The target was the UPF0301 protein Spirs_3119 from Sediminispirochaeta.

Target sequence: MDAFTLYGEPTPPLEEELPAFLTGHLLVAESSMTDPNFSQTAVFLLNHDKDGAMGLVINRPSTTVLGDAVEELGETPWREELIFVGGPVQQYFVFVLHTGLPGGKKSPAAIEATPGVIFEPDFSVVKPALNREGTINLKARFLVGYAGWAPGQLEVELARKDWIVIPGSPELVFSDTPFSVWRSALRKKGGIYWIAAETGFKPSIN

Starting nanobody (VHH), numbered sequentially along the chain: QVQLQESGGGLVQPGGSLRLSCAASGTNYDLGEMGWYRQAPGKERELVASILEDYPDYYAESVEGRFTISRDNVKNTLYLQMNSLKPEDTAMYYCRDRIWQSWGQGTQVTVSS

Predicted structure:
Amino acid sequence: MDAFTLYGEPTPPLEEELPAFLTGHLLVAESSMTDPNFSQTAVFLLNHDKDGAMGLVINRPSTTVLGDAVEELGETPWREELIFVGGPVQQYFVFVLHTGLPGGKKSPAAIEATPGVIFEPDFSVVKPALNREGTINLKARFLVGYAGWAPGQLEVELARKDWIVIPGSPELVFSDTPFSVWRSALRKKGGIYWIAAETGFKPSIN
Amino acid sequence: QVQLQESGGGLVQPGGSLRLSCAASGTNYDLGEMGWYRQAPGKERELVASILEDYPDYYAESVEGRFTISRDNVKNTLYLQMNSLKPEDTAMYYCRDRIWQSWGQGTQVTVSS
Repeated sequence: MDAFTLYGEPTPPLEEELPAFLTGHLLVAESSMTDPNFSQTAVFLLNHDKDGAMGLVINRPSTTVLGDAVEELGETPWREELIFVGGPVQQYFVFVLHTGLPGGKKSPAAIEATPGVIFEPDFSVVKPALNREGTINLKARFLVGYAGWAPGQLEVELARKDWIVIPGSPELVFSDTPFSVWRSALRKKGGIYWIAAETGFKPSIN
Repeated sequence: QVQLQESGGGLVQPGGSLRLSCAASGTNYDLGEMGWYRQAPGKERELVASILEDYPDYYAESVEGRFTISRDNVKNTLYLQMNSLKPEDTAMYYCRDRIWQSWGQGTQVTVSS
């Protein structure tokens, strides 16, 4: 069930009550969010349970291309893909979100938090697919850093209404217009889209 | 792939202290969310303490004020300093890396009079 799209055409309404844990959902920052790490962000939750949560900001591209960020990548169009800033933690590793590698390859740490969106923290598992010609159906995002929440912390932020919650999907995560995801979610929840659109706020890098 | 190895467990008297270590191996392993868990016989594994980067962000109520989580980022080693140990602290202690979903093999802590 698609709860939300970038083109503003709603599918069936979002559920009135959310599940206790939000693995595979997007957290879309409310306009009142002032933390520069998360203002105007959409965060894809990789996992959420009683012991905390972990996620990736999906709408903050940097100016660094993949070819400058990683070693031993051959001549491939993938070199020109922008690195995204996924959050403030461990910004030294390149993490990957992707739709599936040839042969179903993955490391033991890979997470498919929602169908069609696979998190792979071990870039070396992905690299051979990037060096192949003919990876036509692969969609991927390359990110440095992630966001983490202590036990209970996300639940406090949700109670404060810091986040709009929508189901995640490959269409949202791999969008060609990643900033539009945040803007469209704010419009659906009302009111404040005009202010965010007017300011043009740039993501901060921590 | 991250490999985690705990050490520093043992037998100790009530009121004593131990320091657990968790060595992480992996050449580009660095800051992230890690935690200490414990499992007593017949009980579920429970989170005892966690640290995000250099900042402890959780202690279970049963250990707050007695246990201290810390890390040495140069050595890629996580620590749990356990003071004022009680018999109910007896358990197998594990470290975990949340991003790599890795667990260590565990180190036994036994507190007995």

Nothing was measured, and all structures and effects on binding are computed predictions.

Within the binder, Y58V and R98S together greatly decreased predicted affinity relative to the starting design, the initial baseline. Y58 in CDR2 had rested against target P151. R98 in CDR3 had formed a salt bridge with target D49 and hydrogen bonds to N47 and the backbone of D51 and G52. Serine lacks that reach and charge, but the mutant could not be placed reliably, and neither mutation can be blamed individually.

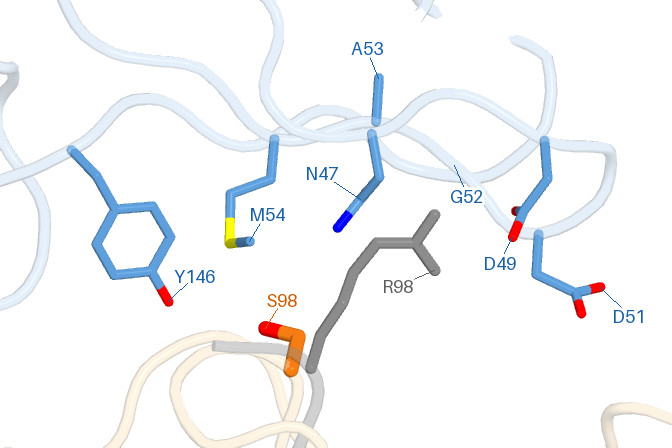
R98S near target N47, D49 and D51, with the mutant laid onto the baseline pose, the old side chain gray, the new one orange and target residues blue. Throughout, dashed lines are the polar contacts of just the one model drawn; the text follows the consensus of the predictions, so the two can differ.

Carrying N28D in CDR1, the modelled complex appeared about as stable as the baseline. N28 had lain against target F93, whereas aspartate only grazed it, suggesting that this contact contributed little. The mutation was not retained.

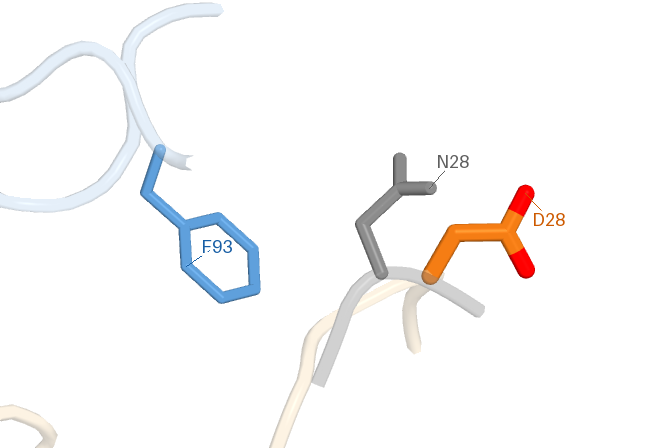
N28D beside target F93.

For L52M in CDR2, the model expected binding to rise. Leucine had contacted target V89, and the longer, more flexible methionine also reached G148, which may have improved the nonpolar fit. Binder Y55 also came against V89. The binder lost the contacts of E53 with target V89 and D57 with target A150, as well as the hydrogen bond from its D30 backbone to target Q90. This mutant became the baseline.

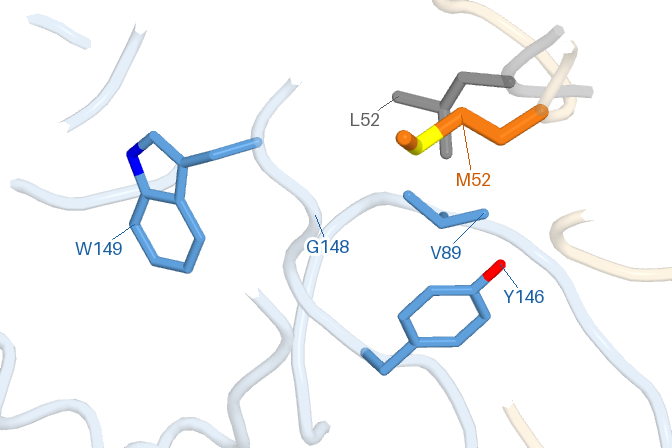
L52M with target V89, Y146, G148 and W149.

I99V with Q101W, both in CDR3, appeared highly detrimental to predicted binding. I99 had sat against a hydrophobic patch of target M54, F95 and Y146, while Q101 had hydrogen-bonded to the target's A109 backbone and contacted I111. Valine may have underfilled the patch, or tryptophan may have been too bulky, but no dependable pose emerged to distinguish these possibilities.

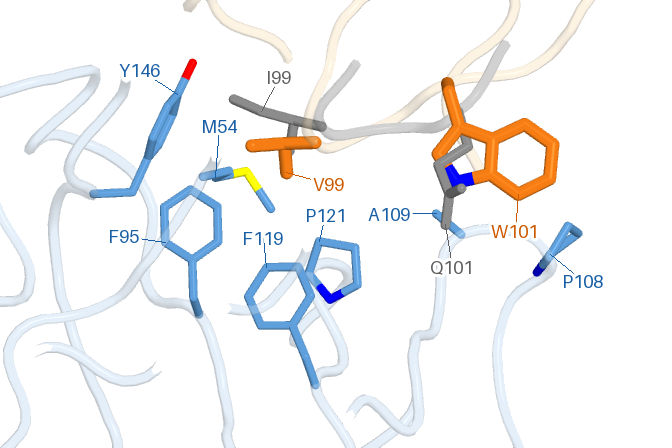
I99V and Q101W among target M54, F95, A109 and Y146.

Within the binder, Y29V in CDR1 and Y55T in CDR2 together increased predicted affinity. Position 29 only brushed target F93 before and after, and T55 gave up the tyrosine's contact with target V89 without forming a lasting replacement. However, binder E53 returned to V89 and hydrogen-bonded to the target's Q90 backbone, and binder D57 regained target A150. The benefit may therefore have come indirectly, from a better seating of CDR2. Neither mutation was tested alone, and both entered the baseline.

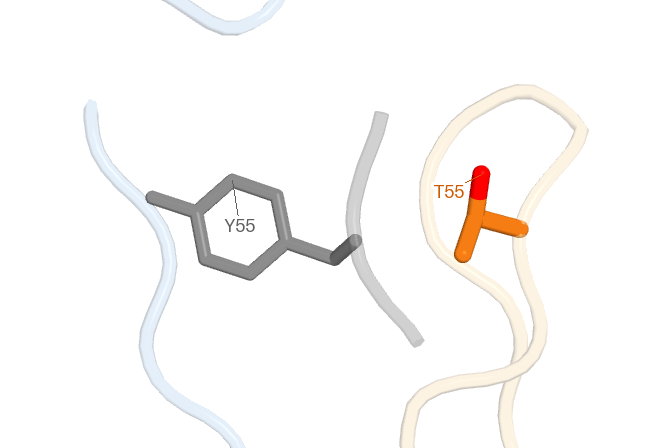
Y55T, with the previous binder laid onto the new pose and no target residue close enough to be drawn.

Carrying D30P and I99K, the modelled complex appeared far less stable than the baseline. D30 in CDR1 had hydrogen-bonded to the target's Y92 backbone and contacted Y92 and F93. Proline would remove the polar side chain and constrain the loop, while lysine would bring a charge to the hydrophobic patch occupied by I99. Either could explain why the mutant found no reliable placement.

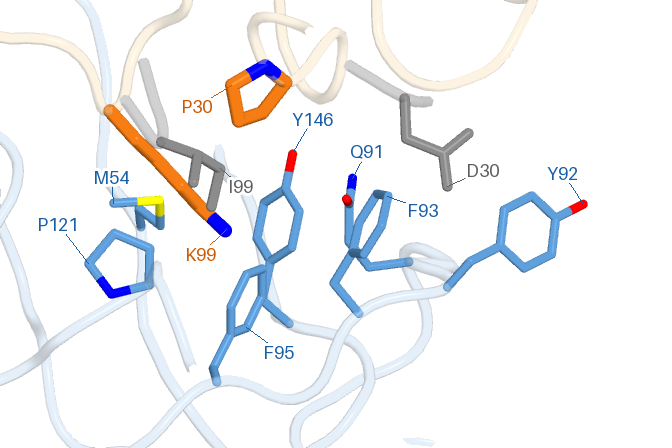
I99K and D30P near target M54, Y92, F93, F95 and Y146, with the mutant laid onto the baseline pose.

For G32L in CDR1, the model expected binding to fall sharply. Glycine had only skimmed target Q91 and Y146, and the mutant's pose was uncertain. There may have been no room for leucine, or the loop may have required a backbone conformation accessible mainly to glycine.

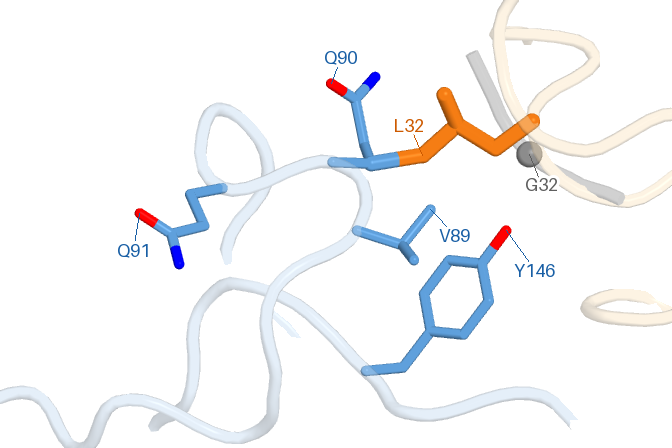
G32L beside target V89, Q90, Q91 and Y146.

L31A with E53R appeared strongly detrimental to predicted binding. L31 in CDR1 had made only marginal contact with target Q91, whereas E53 in CDR2 had engaged target V89 and the Q90 backbone. Arginine would reverse the charge and disturb that hydrogen bond, and alanine might weaken support for CDR1. No trustworthy complex was obtained, and the two effects were not separated.

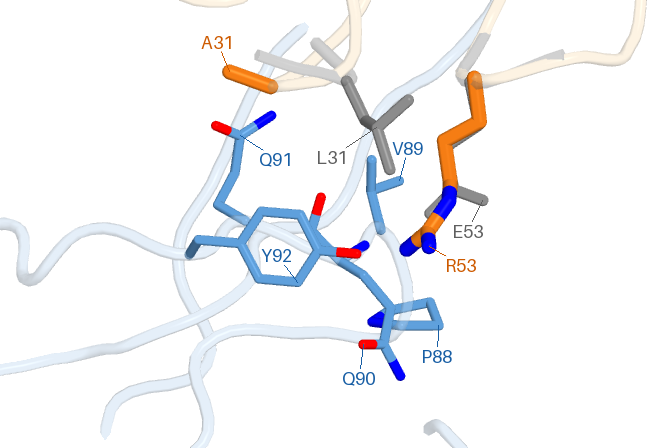
E53R and L31A near target V89, Q90 and Q91, with the mutant laid onto the baseline pose.

Within the binder, the L31Y mutation decreased predicted affinity. Leucine had scarcely met target Q91, while tyrosine settled against target Y92. The contacts did not explain the decline, and adding an aromatic contact was evidently no guarantee of improvement.

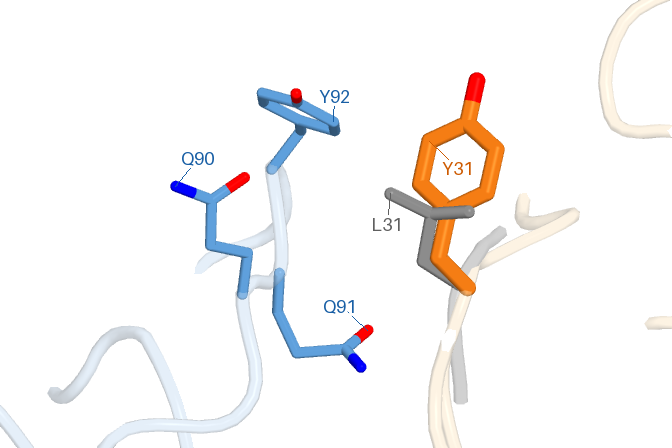
L31Y with target Q90, Q91 and Y92.

Carrying Y58I, the modelled complex appeared much less stable than the baseline. Y58 had contacted target P151, and the mutant could not be positioned with confidence. Aromatic rings stack well against proline, and a branched aliphatic side chain probably could not supply the same flat surface. This was consistent with the earlier mutant containing Y58V.

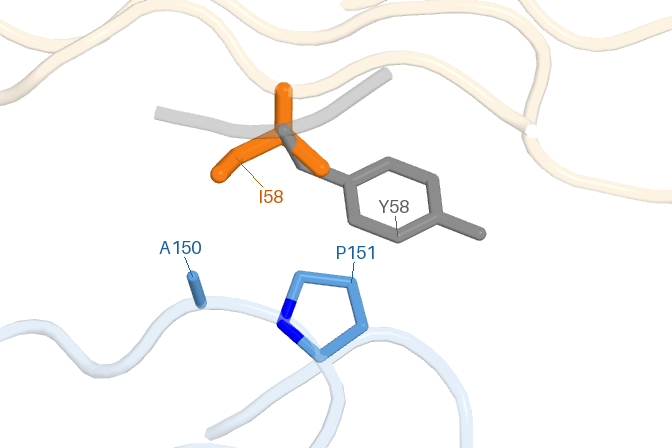
Y58I beside target A150 and P151.

For N28G, the model expected binding to hold roughly steady. Contact with target F93 became slight, while binder R98 gained a hydrogen bond to the target's G52 backbone and binder I99 reached target F119. As with N28D, the asparagine seemed dispensable. The baseline was kept.

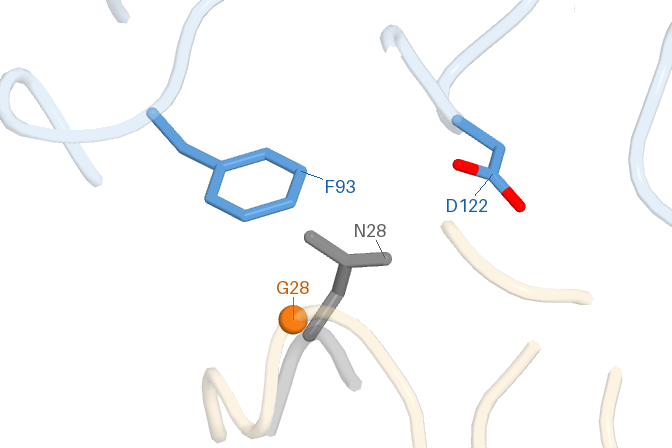
N28G with target F93 and D122.

D30E appeared detrimental to predicted binding. Aspartate had contacted target Y92 and hydrogen-bonded to its backbone. Glutamate kept the contact with target F93 but exchanged Y92 for Q90, to which it bonded through its own backbone. Binder W100 also reached F93. Because the charge was unchanged, the longer side chain was probably a poorer geometric match.

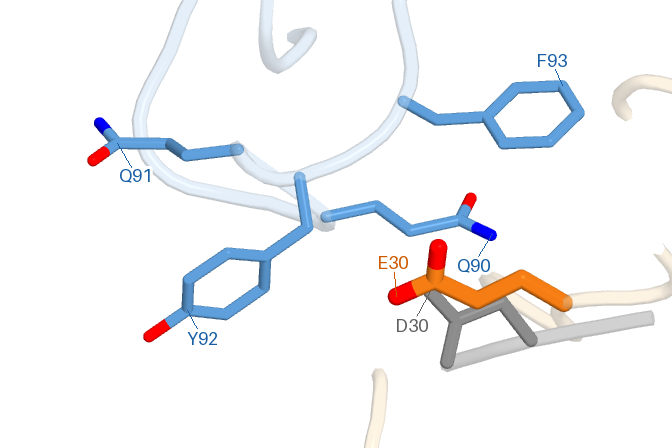
D30E among target Q90, Q91, Y92 and F93.

Within the binder, M52I and I99R together greatly decreased predicted affinity. M52 had spanned target V89, Y146 and G148, which the shorter, branched isoleucine might not do. Arginine, like lysine earlier, would place a charge against target M54, F95 and Y146. The mutant had no well-defined pose, and the loss could not be assigned to either mutation.

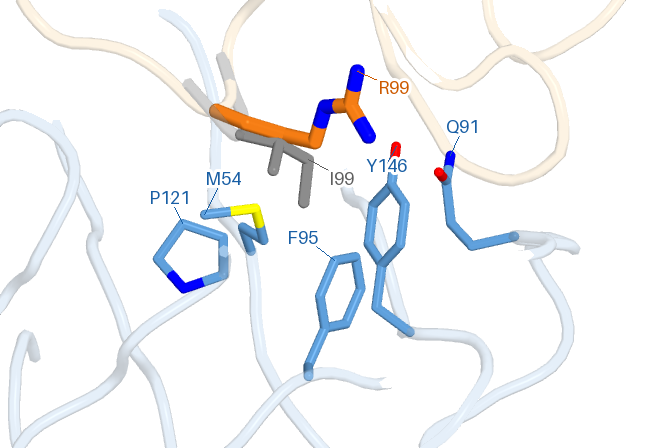
I99R near target M54, F95 and Y146, with the mutant laid onto the baseline pose.

Carrying R98P, the modelled complex appeared far less stable than the baseline. Arginine had bonded to target N47, D49 and the D51 backbone and lain against G52 and M54. Proline can provide none of those bonds and may also distort CDR3, and no convincing pose was found. Together with the mutant containing R98S, this suggested a need for a long hydrogen-bond donor.

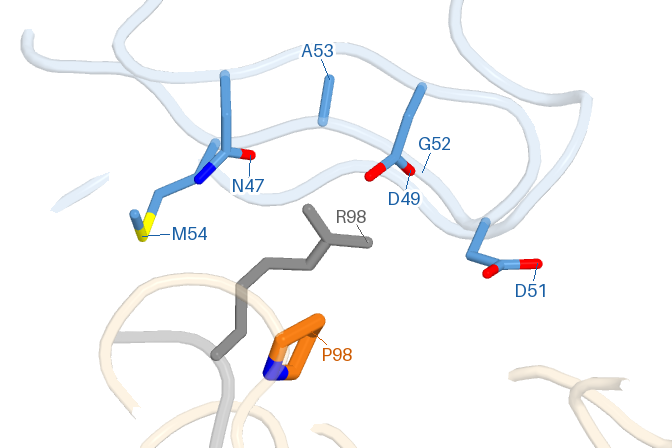
R98P near target N47, D49, D51 and M54, with the mutant laid onto the baseline pose.

For D57Y in CDR2, the model expected binding to rise. Aspartate had contacted only target A150. Tyrosine lay against target W149 and A150 and hydrogen-bonded to the backbone of G148, W149 and A150, so its combination of ring and hydroxyl probably suited this stretch. That apparently outweighed the lost contacts of binder M52 with target G148 and binder I99 with target M54, and even the lost salt bridge from binder R98 to target D49. The mutation was carried into the baseline.

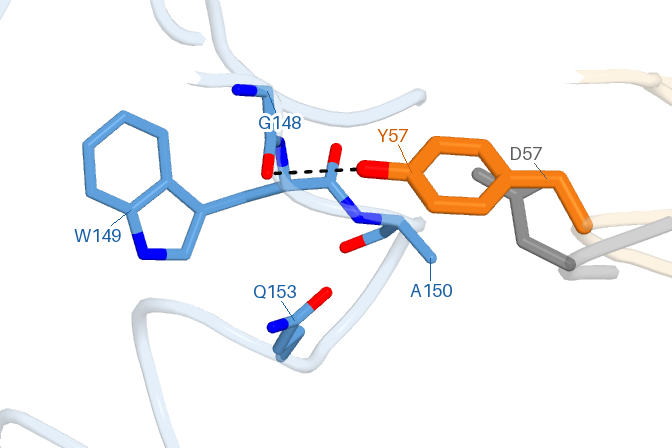
D57Y with target G148, W149, A150 and Q153.

Y57Q with Y58G appeared highly detrimental to predicted binding. Q57 still touched target A150 but lost W149 and the backbone hydrogen bonds, while G58 had no persistent contact in place of the one with target P151. Binder Q1 and W100 also left target P108 and A109, respectively. A new hydrogen bond from binder Y37 to target D51, the restored R98 salt bridge and renewed contact of binder M52 with target G148 did not compensate. The two rings probably anchored this region, although their shares were not resolved.

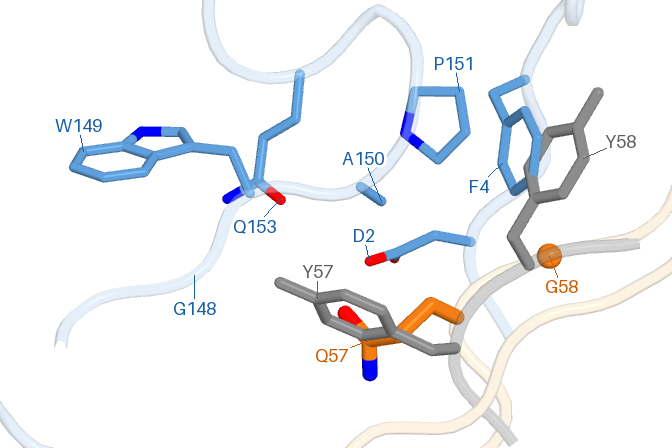
Y57Q and Y58G with target G148, W149, A150 and P151.

Within the binder, the E33R mutation in CDR1 greatly decreased predicted affinity. E33 had hydrogen-bonded through its backbone to target Y146. Arginine instead bonded to the target's A53 backbone and lay against M54 and Y146. Binder I99 regained target M54, but binder M52 lost target Y146, and binder Y57 lost its bonds to the target's W149 and A150 backbone. The long, positively charged side chain may have displaced CDR2 from its better position.

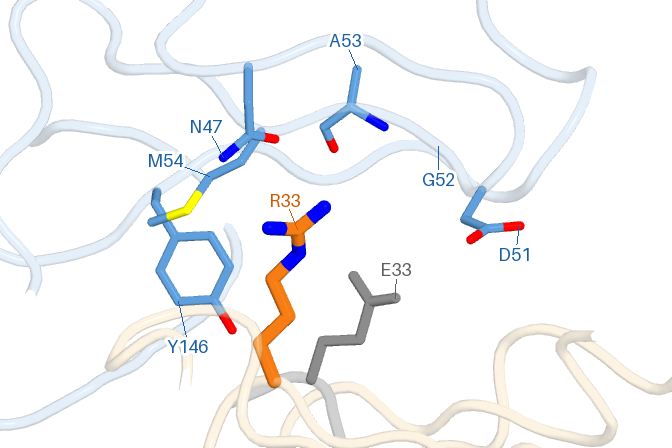
E33R among target A53, M54 and Y146.

The best design combined Y29V, L52M, Y55T and D57Y. It had a confidently modelled interface and was predicted to bind far better than the starting nanobody.

Final sequence: QVQLQESGGGLVQPGGSLRLSCAASGTNVDLGEMGWYRQAPGKERELVASIMEDTPYYYAESVEGRFTISRDNVKNTLYLQMNSLKPEDTAMYYCRDRIWQSWGQGTQVTVSS

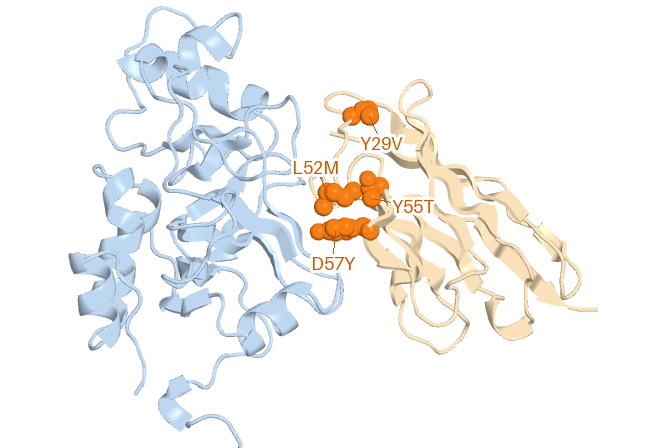
The final complex, with the target pale blue, the binder pale orange and side chains differing from the start shown as orange spheres.

Overall, the predictions favored a binder whose CDR2 followed the target surface from V89 to P151. This meant a flexible hydrophobic methionine at binder position 52 against target V89 and Y146, a tyrosine at 57 bonding to the target's G148–A150 backbone, and an aromatic ring at 58 against target P151. In CDR3, they favored arginine at 98, whose hydrogen bonds to target N47 and the D51 backbone persisted in the best design although its salt bridge did not. They also supported keeping hydrophobic I99 against target F95 and Y146, along with E53 and Q101 as partners for the target backbone, although these three positions were changed only in double mutants.

In CDR1, the predictions favored retaining D30, L31, G32 and E33, while position 28 tolerated both replacements tried. The smaller residues at binder positions 29 and 55 were favorable as a pair. The changes to avoid were larger side chains at 30–33, loss of the ring at 58 or the arginine at 98, and probably a positive charge at 99.